# Changing a minibinder against a winged helix-turn-helix protein

The target is a winged helix-turn-helix domain-containing protein from *Coleofasciculus chthonoplastes*.

Target sequence: MQFVMKLNFSIPVKHQQKFQYTSHVTKTERINQLNDFIFKSQDVRECKRAEAVKLRLLGISYQEIVNKLGVSIGFIAKSQRQYTARGLDGIKLQYKGSKGYLTPTQKAEIYRWINRSINCNVSALKRYLKDNYNVVFKSKESYYKILRESRVYWRQAKKDKR

Starting minibinder: QLLLVEVFYEGEKVDEFTIDIDGMTFSDIVEETRRELEVIAPDIAPYPGAIVNFEVEMTLLPQ

In silico complex, binder last:
């Protein structure tokens, strides 16, 4: 069942000292920096973030970037904002809070691994997710949620066998 | 359970993100969304100190 909800938000933009990486870096130097990052990166998402920012610096339209990279306008805008605020750190993979997610196939693999593990704790789960899926959450609560989901998953699997 | 949040400004989609809503109340979801919009708003605002009005659409993603 698909449920769609529409909400409106009014967000006052605070006037505050920007946190940004000040530098005397030219547009050309920024493009070279991004090209080097793309060349060295082993992660498709980081590459798409960097490519989106680069193409915007070159004046390519949002719609053309959407078509070239298969990304949304929102993805491009967020990549630009993060790069403006933090440079390359803003487009590198970051610790995941609630924004990161795992595919259903990955979740099933994780639940099977948890089920085979005796006394799987947050530390063990954290290492497993980092090593196998390159996912790190900032909050221990995210890992506790996964452990709880695993218990629910196997409880339902037992019911379905009946 | 993932919730897809699509963000619109003046009728144009400008961003999207997901929220893992397991264990969250509706109030928690609204607050999480507000926090994300506060990050986006400065890039969209026409001038410093503006109030940016967003419409969002929330859809439950298949598990």
């Amino acid at each position: 069942m698909q449920f769609v909800m529409k909400l409106n938000f009014s967000i006052p933009v605070k006037h505050q000292q920007k946190f940004q990486y000040t530098s005397h870096v030219t547009k050309t130097e920024r493009i070279n920096q991004l090209n080097d990052f793309i060349f060295k990166s082993q992660d498709v998402r980081e590459c798409k973030r960097a490519e989106a920012v680069k193409l915007r610096l070159l004046g390519i339209s949002y719609q053309e970037i959407v078509n070239k990279l298969g990304v949304s306008i929102g993805f491009i805008a967020k990549s630009q904002r993060q790069y403006t605020a933090r440079g390359l750190d803003g487009i590198k993979l970051q610790y995941k809070g609630s924004k990161g997610y795992l595919t259903p196939t990955q979740k099933a693999e994780i639940y099977r691994w948890i089920n085979r593990s005796i006394n799987c704790n947050v530390s063990a789960l954290k290492r497993y997710l980092k090593d196998n899926y390159n996912v790190v959450f900032k909050s221990k609560e995210s890992y506790y949620k996964i452990l709880r989901e695993s218990r629910v998953y196997w409880r339902q699997a037992k019911k379905d066998k009946r | 359970q993932l919730l897809l949040v699509e963000v619109f400004y003046e009728g144009e989609k400008v961003d999207e993100f997901t929220i893992d809503i397991d264990g969250m109340t509706f109030s928690d979801i609204v607050e999480e969304t507000r926090r994300e919009l506060e990050v986006i708003a400065p890039d969209i605002a026409p001038y410093p100190g503006a109030i940016v009005n967003f419409e969002v659409e929330m859809t439950l993603l298949p598990q």

Every structure and outcome here is computed, and none has been confirmed by experiment.

## Step 1: T18I and T59R

With T18I and T59R, computed binding goes up. The starting design has no reliable placement on the target, but this one does. I18, on the binder's second strand, rests against target I73 and A77, a nonpolar patch that plausibly suits isoleucine better than threonine. R59, on the third strand, lies against target V4. Either change could be responsible, and both enter the baseline.

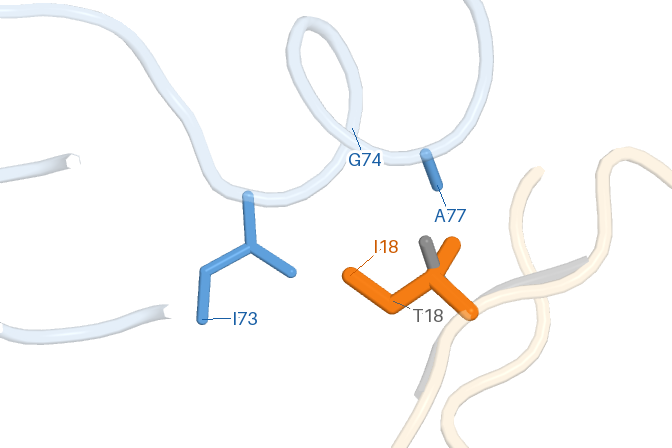
T18I near target I73, G74 and A77, with the old binder laid onto the new pose, the old side chain gray, the new one orange and target residues blue. Each close-up shows one of several predicted models, with close polar atoms joined by dashes; the text follows the consensus of the predictions, so the two can differ.

## Step 2: L37V, I51F, F54L and R59Q

The variant carrying L37V, I51F, F54L and R59Q ranks worse, and its position on the target becomes uncertain. In the baseline, helix residue L37 touches target F9 and I11. On the third strand, F54 also meets target I11, I51 contacts target S10 and P12, and R59 reaches target V4. Shrinking both L37 and F54 may leave the hydrophobic surface around target I11 poorly covered.

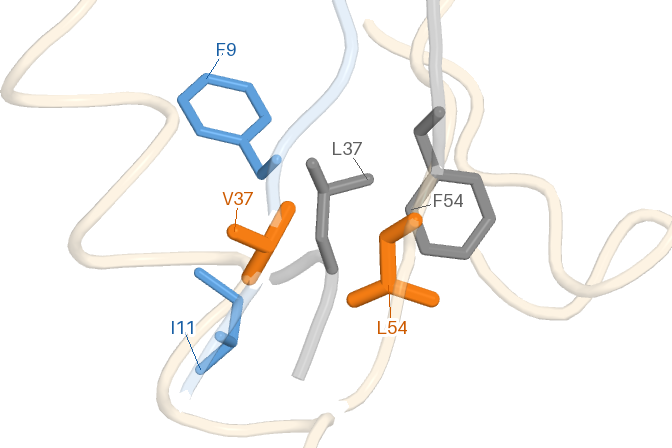
F54L and L37V beside target F9 and I11.

## Step 3: E57D and R59D

E57D and R59D send computed binding sharply down, leaving no dependable pose. Binder E57 normally lies against target V4 and K6 and forms a salt bridge with that lysine. Aspartate keeps the charge but may be too short to do the same job. At position 59, it also replaces the long arginine that covers target V4.

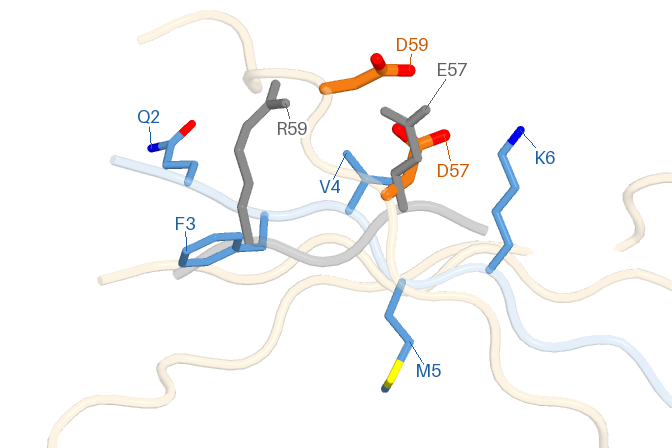
E57D and R59D alongside target Q2, F3, V4, M5 and K6.

## Step 4: E16N and L37F

After E16N and L37F, the design ranks far worse and cannot be placed with confidence. Binder E16 only grazes target Y62 in the baseline, whereas L37 sits against target F9 and I11. Both a smaller and a larger residue at 37 have now appeared in losing variants, which suggests a close fit for leucine, though neither was tested alone.

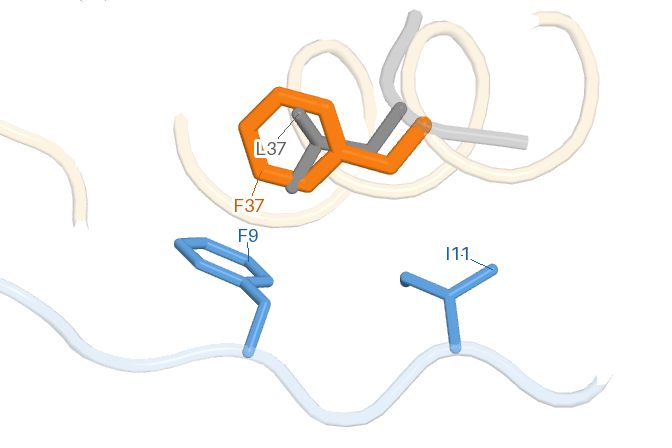
L37F near target F9 and I11, with the variant laid onto the earlier design's pose.

## Step 5: L2F, I44V and A50K

L2F, I44V and A50K leave computed binding about level. On the binder's first strand, F2 settles against target I73 and G74, where leucine only brushed G74. Position 44 makes no lasting contact either way, and K50 keeps alanine's backbone hydrogen bond with target V13.

Binder E38 gains a salt bridge with target K14, while binder A45 loses touch with target V13. The rearranged contacts bring no clear benefit, so the baseline stays.

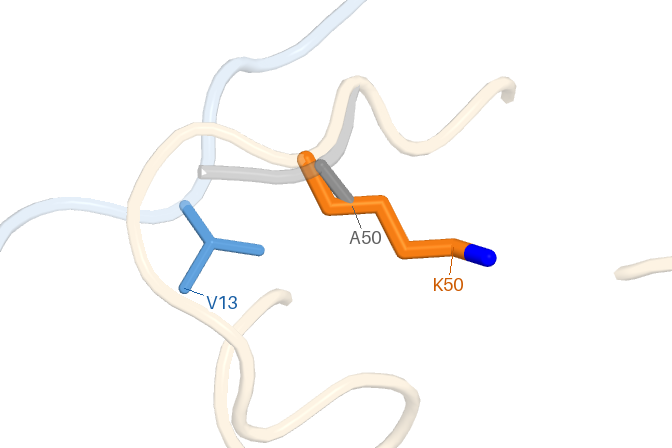
A50K next to target V13, with the old binder laid onto the new pose.

## Step 6: F17Y, D22M and V52T

The combination of F17Y, D22M and V52T ranks worse and loses its well-defined pose. Binder F17 has only a glancing contact with target Y62, and loop residue D22 has no regular partner on the target. Binder V52 pairs its backbone with target I11. Threonine could make the same bond, so the contacts do not explain the loss, although its hydroxyl may be unwelcome in nonpolar surroundings.

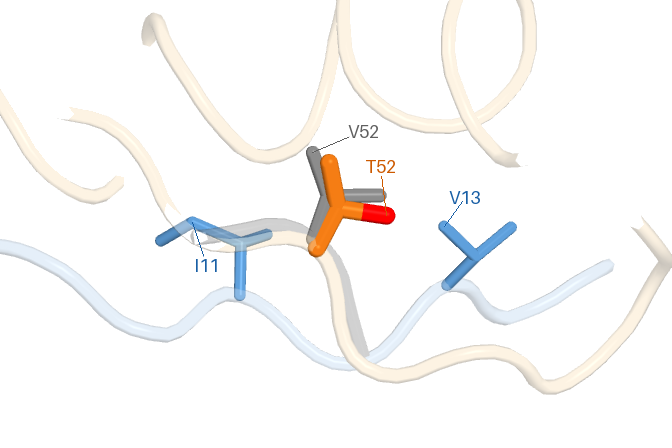
V52T near target I11 and V13, with the variant laid onto the earlier design's pose.

## Step 7: T33V, R34F and R59L

With T33V, R34F and R59L, computed binding goes down and the placement is again unreliable. In the baseline, helix residues T33 and R34 both touch target F9, and R59 touches target V4. More hydrophobic side chains might seem a natural match, but arginine already offers a flexible hydrocarbon stretch while keeping its charged tip in water. The replacements may fit less easily.

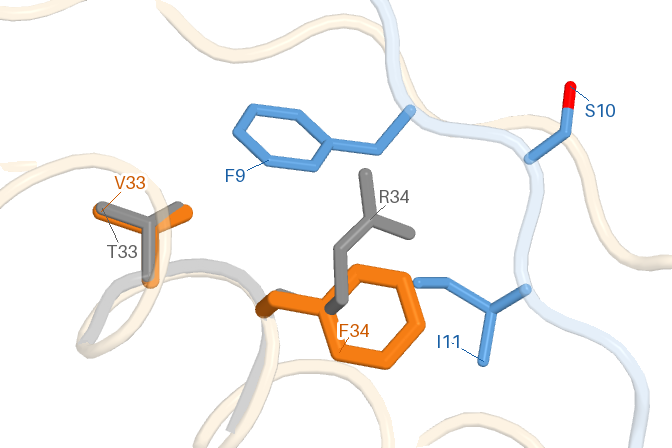
R34F and T33V near target F9, S10 and I11, with the variant laid onto the earlier design's pose.

## Step 8: L2F, E36Y, V39Y and P46I

L2F, E36Y, V39Y and P46I produce a design that ranks far better. Helix positions 36 and 39 previously had no consistent hold on the target. Now Y36 lies against target Q80, while Y39 nestles among target R30, L57, Y83 and T84, with a hydrogen bond to R30 involving backbone. Tyrosine's broad ring and polar tip seem well suited to this mixed surface.

F2 again meets target I73 and G74, and loop position 46 stays off the interface. Binder E32 and R35 gain contacts with target R81 and T84, respectively. The tyrosines are a plausible source of the gain, but neither is isolated. All four changes join the baseline.

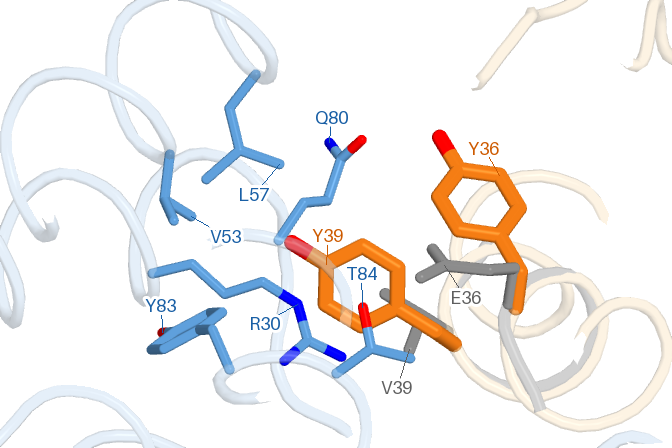
V39Y and E36Y with target R30, V53, L57, Q80, Y83 and T84, the old binder laid onto the new pose.

## Step 9: F17L and N53P

Adding F17L and N53P brings computed binding down steeply. Binder position 17 loses its faint contacts with target Y62 and Q80. On the third strand, N53's hydrogen bond to target S10 disappears, and proline, which has no donor to offer, merely skims target F9. Binder R35 also leaves target T84 and A85, so the disturbance extends to the helix.

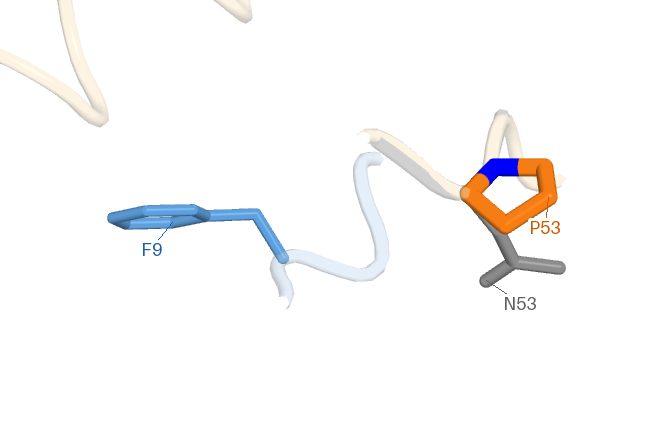
N53P beside target F9, with the old binder laid onto the new pose.

## Step 10: E16D, Y47T, F54Y and E57F

The E16D, Y47T, F54Y and E57F variant ranks far worse, despite some new contacts. Binder D16 adds a salt bridge with target R56, T47 brushes target V13, and Y54 keeps its backbone pairing while touching both target F9 and I11.

Binder F57 still covers target V4 and K6 but cannot form a salt bridge, a role binder E55 takes over. R35 again loses target T84 and A85. The added charge pairs evidently do not compensate for what is disturbed.

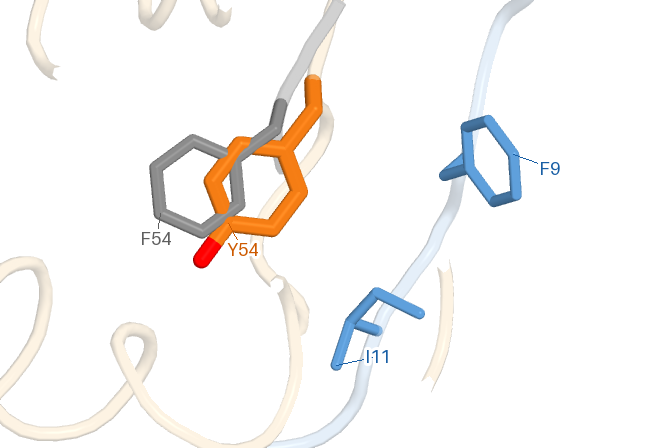
F54Y beside target F9 and I11.

## Step 11: E32Y, Y36H, A45N and E57M

E32Y, Y36H, A45N and E57M cause a large drop in computed binding. Binder E32's salt bridge with target R81 and Y36's contact with target Q80 both vanish, and neither replacement finds a stable partner. N45 has a weaker touch on target V13 than alanine did. M57 keeps contact with target V4 and K6 but lacks the charge. Losing salt bridges on both helix and strand is a likely contributor.

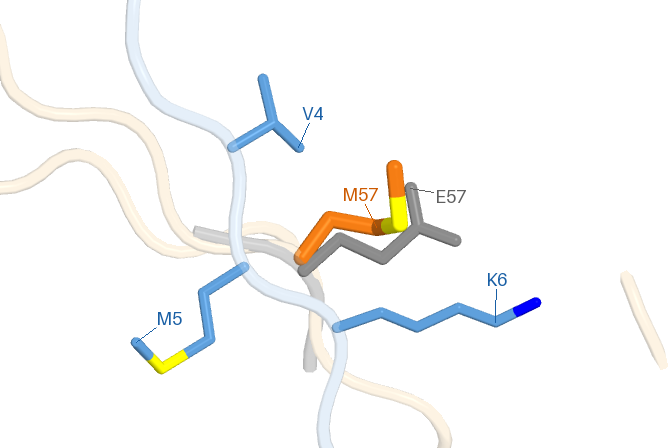
E57M alongside target V4, M5 and K6.

## Step 12: A45L, Y47F and E57Y

With A45L, Y47F and E57Y, the design ranks far worse. Binder loop residues L45 and F47 only graze target V13. Y57 covers target V4 and K6 without the salt bridge, which again passes to binder E55, and R35 slips off target T84 and A85.

Every replacement of E57 so far has come with a large loss. Other changes always accompanied it, but the pattern suggests that glutamate's length and charge both matter.

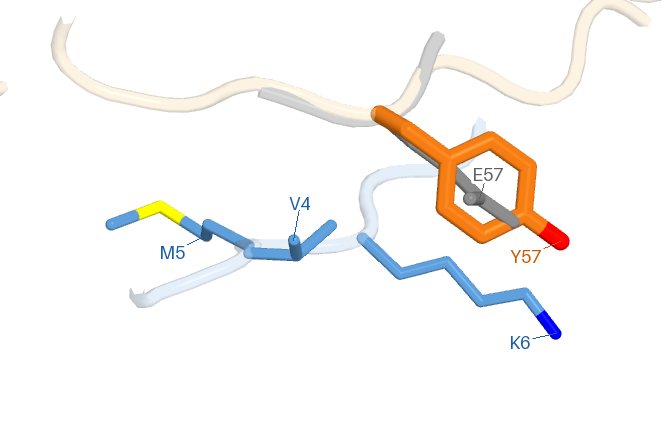
E57Y alongside target V4, M5 and K6.

## Step 13: F17Y, Y36L, G49D and F54W

F17Y, Y36L, G49D and F54W take computed binding far down, with no trustworthy pose remaining. Binder F17 and G49 make only light contacts in the baseline. Y36L removes the ring lying against target Q80, and F54W puts a bulkier one beside target I11. Leucine, tyrosine and tryptophan at 54 have all appeared in losing combinations, hinting that phenylalanine has the most suitable size and polarity.

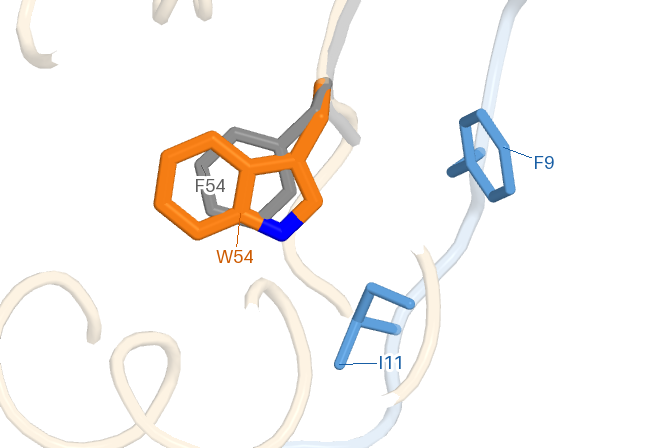
F54W near target F9 and I11, with the variant laid onto the earlier design's pose.

## Step 14: F2L, F8Y, Y39V and R59E

The design with F2L, F8Y, Y39V and R59E ranks far worse. Binder V39 hardly reaches target R30 and gives up tyrosine's contacts with target L57, Y83 and T84. Its neighbors R35 and Y36 lose contacts too, consistent with Y39 anchoring this part of the helix.

Binder L2 keeps target I73 but loses G74, and position 8 remains uninvolved. E59 hydrogen-bonds to target Q2 but no longer covers V4.

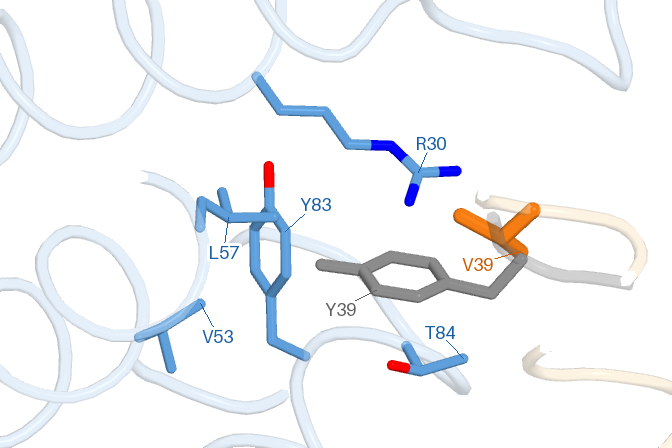
Y39V with target R30, V53, L57, Y83 and T84.

## Step 15: V30I and N53D

V30I and N53D leave the ranking essentially unchanged. In the binder's helix, I30 touches target F9 just as valine did, and on the strand, D53 preserves the hydrogen bond to target S10. Both substitutions retain the old role, although binder F26 and A41 lose contact with target L7 and I11, respectively. Neither change is carried forward.

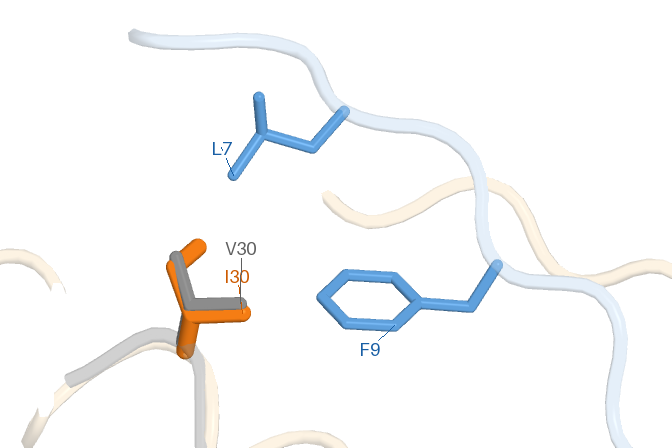
V30I beside target L7 and F9.

## Step 16: E32V, A41N and L60A

After E32V, A41N and L60A, computed binding falls a long way and the pose is unresolved. Valine cannot reproduce binder E32's salt bridge with target R81. A41N puts a larger, polar group where alanine touches target I11. Binder L60 hydrogen-bonds to target Q2 through backbone, which alanine could in principle preserve, so the first two changes offer the readier explanation.

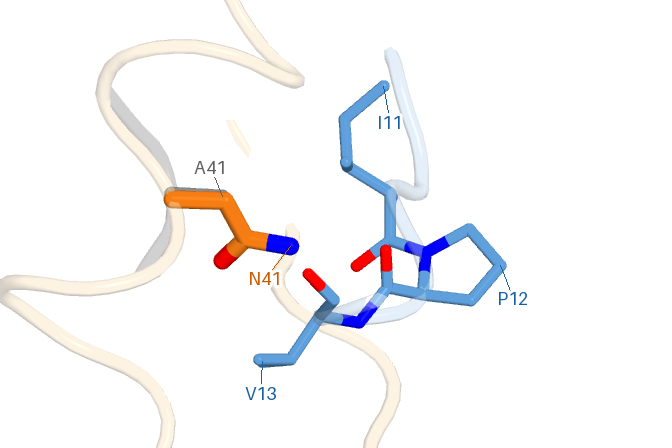
A41N near target I11, P12 and V13, with the variant laid onto the earlier design's pose.

## Step 17: F17L, A50K and N53P

With F17L, A50K and N53P, the design ranks better, and all three changes enter the baseline. Binder L17 keeps light contact with target Y62 and Q80, and K50 retains the backbone bond with target V13. P53 gives up the bond to target S10, while binder A41 and A45 lose contacts.

Only A50K separates this variant from step 9, so lysine makes the difference in this background. Binder R35 now stays on target T84 and A85, but K50 has no new partner to explain why. Its presence in the neutral step 5 suggests that the benefit depends on context.

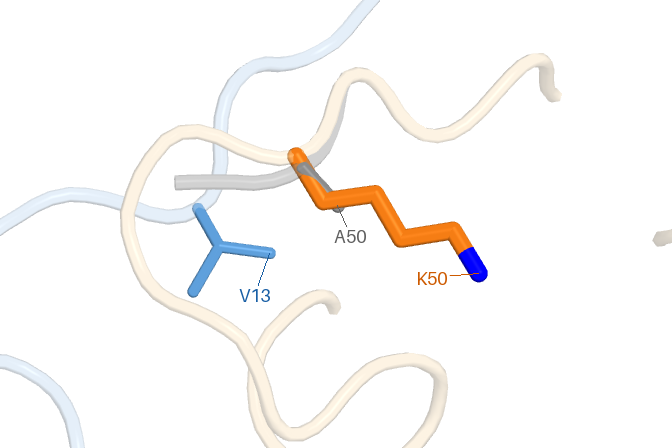
A50K next to target V13.

## Step 18: E16F, L17F, T33M and Y47K

E16F, L17F, T33M and Y47K drive computed binding sharply down and leave the placement in doubt. Binder E16 has a backbone hydrogen bond to target R56, and phenylalanine removes a negative charge near that arginine. Methionine may crowd the spot where binder T33 meets target F9. L17 and Y47 touch the target only lightly, and no single cause can be picked out.

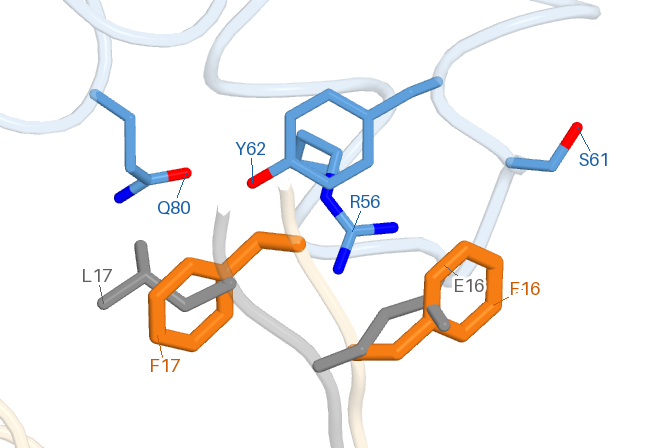
E16F and L17F near target R56, S61, Y62 and Q80, with the variant laid onto the earlier design's pose.

## The final design

The best design comes from step 17. It carries L2F, F17L, T18I, E36Y, V39Y, P46I, A50K, N53P and T59R, ranks far better than the start, and has a confidently predicted interface.

Final sequence: QFLLVEVFYEGEKVDELIIDIDGMTFSDIVEETRRYLEYIAPDIAIYPGKIVPFEVEMRLLPQ

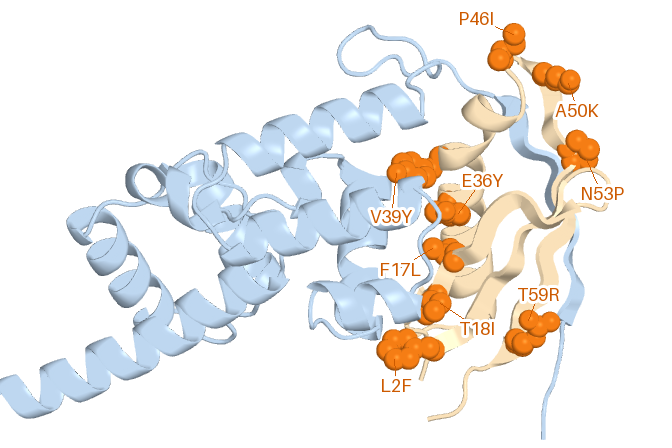
The final complex, with the target pale blue, the binder pale orange and side chains that differ from the start as orange spheres.

## What this target wants from a binder

The predictions favor a binder strand that pairs with the target's N-terminal strand, here joining the backbones of binder K50, V52, F54, V56 and M58 to target V13, I11, F9, L7 and M5. They also favor closely fitted nonpolar cover for target L7, F9 and I11, notably from binder F26, V30, L37 and F54. Long side chains suit the strand's far end, with binder E57 at target K6 and R59 over target V4.

On the target's helices, the favored designs place tyrosine at binder position 39 among target R30, L57, Y83 and T84, and another at 36 against target Q80. Hydrophobic binder residues at 2 and 18 cover target I73, while acidic ones at 15 and 32 pair with target R56 and R81.

The predictions argue against resizing binder L37 or F54, shrinking Y36 or Y39, and replacing E32, E57 or R59. They favor L17 and P53 together only when K50 is present too. Since changes came in groups, most of these preferences are inferred from recurring patterns.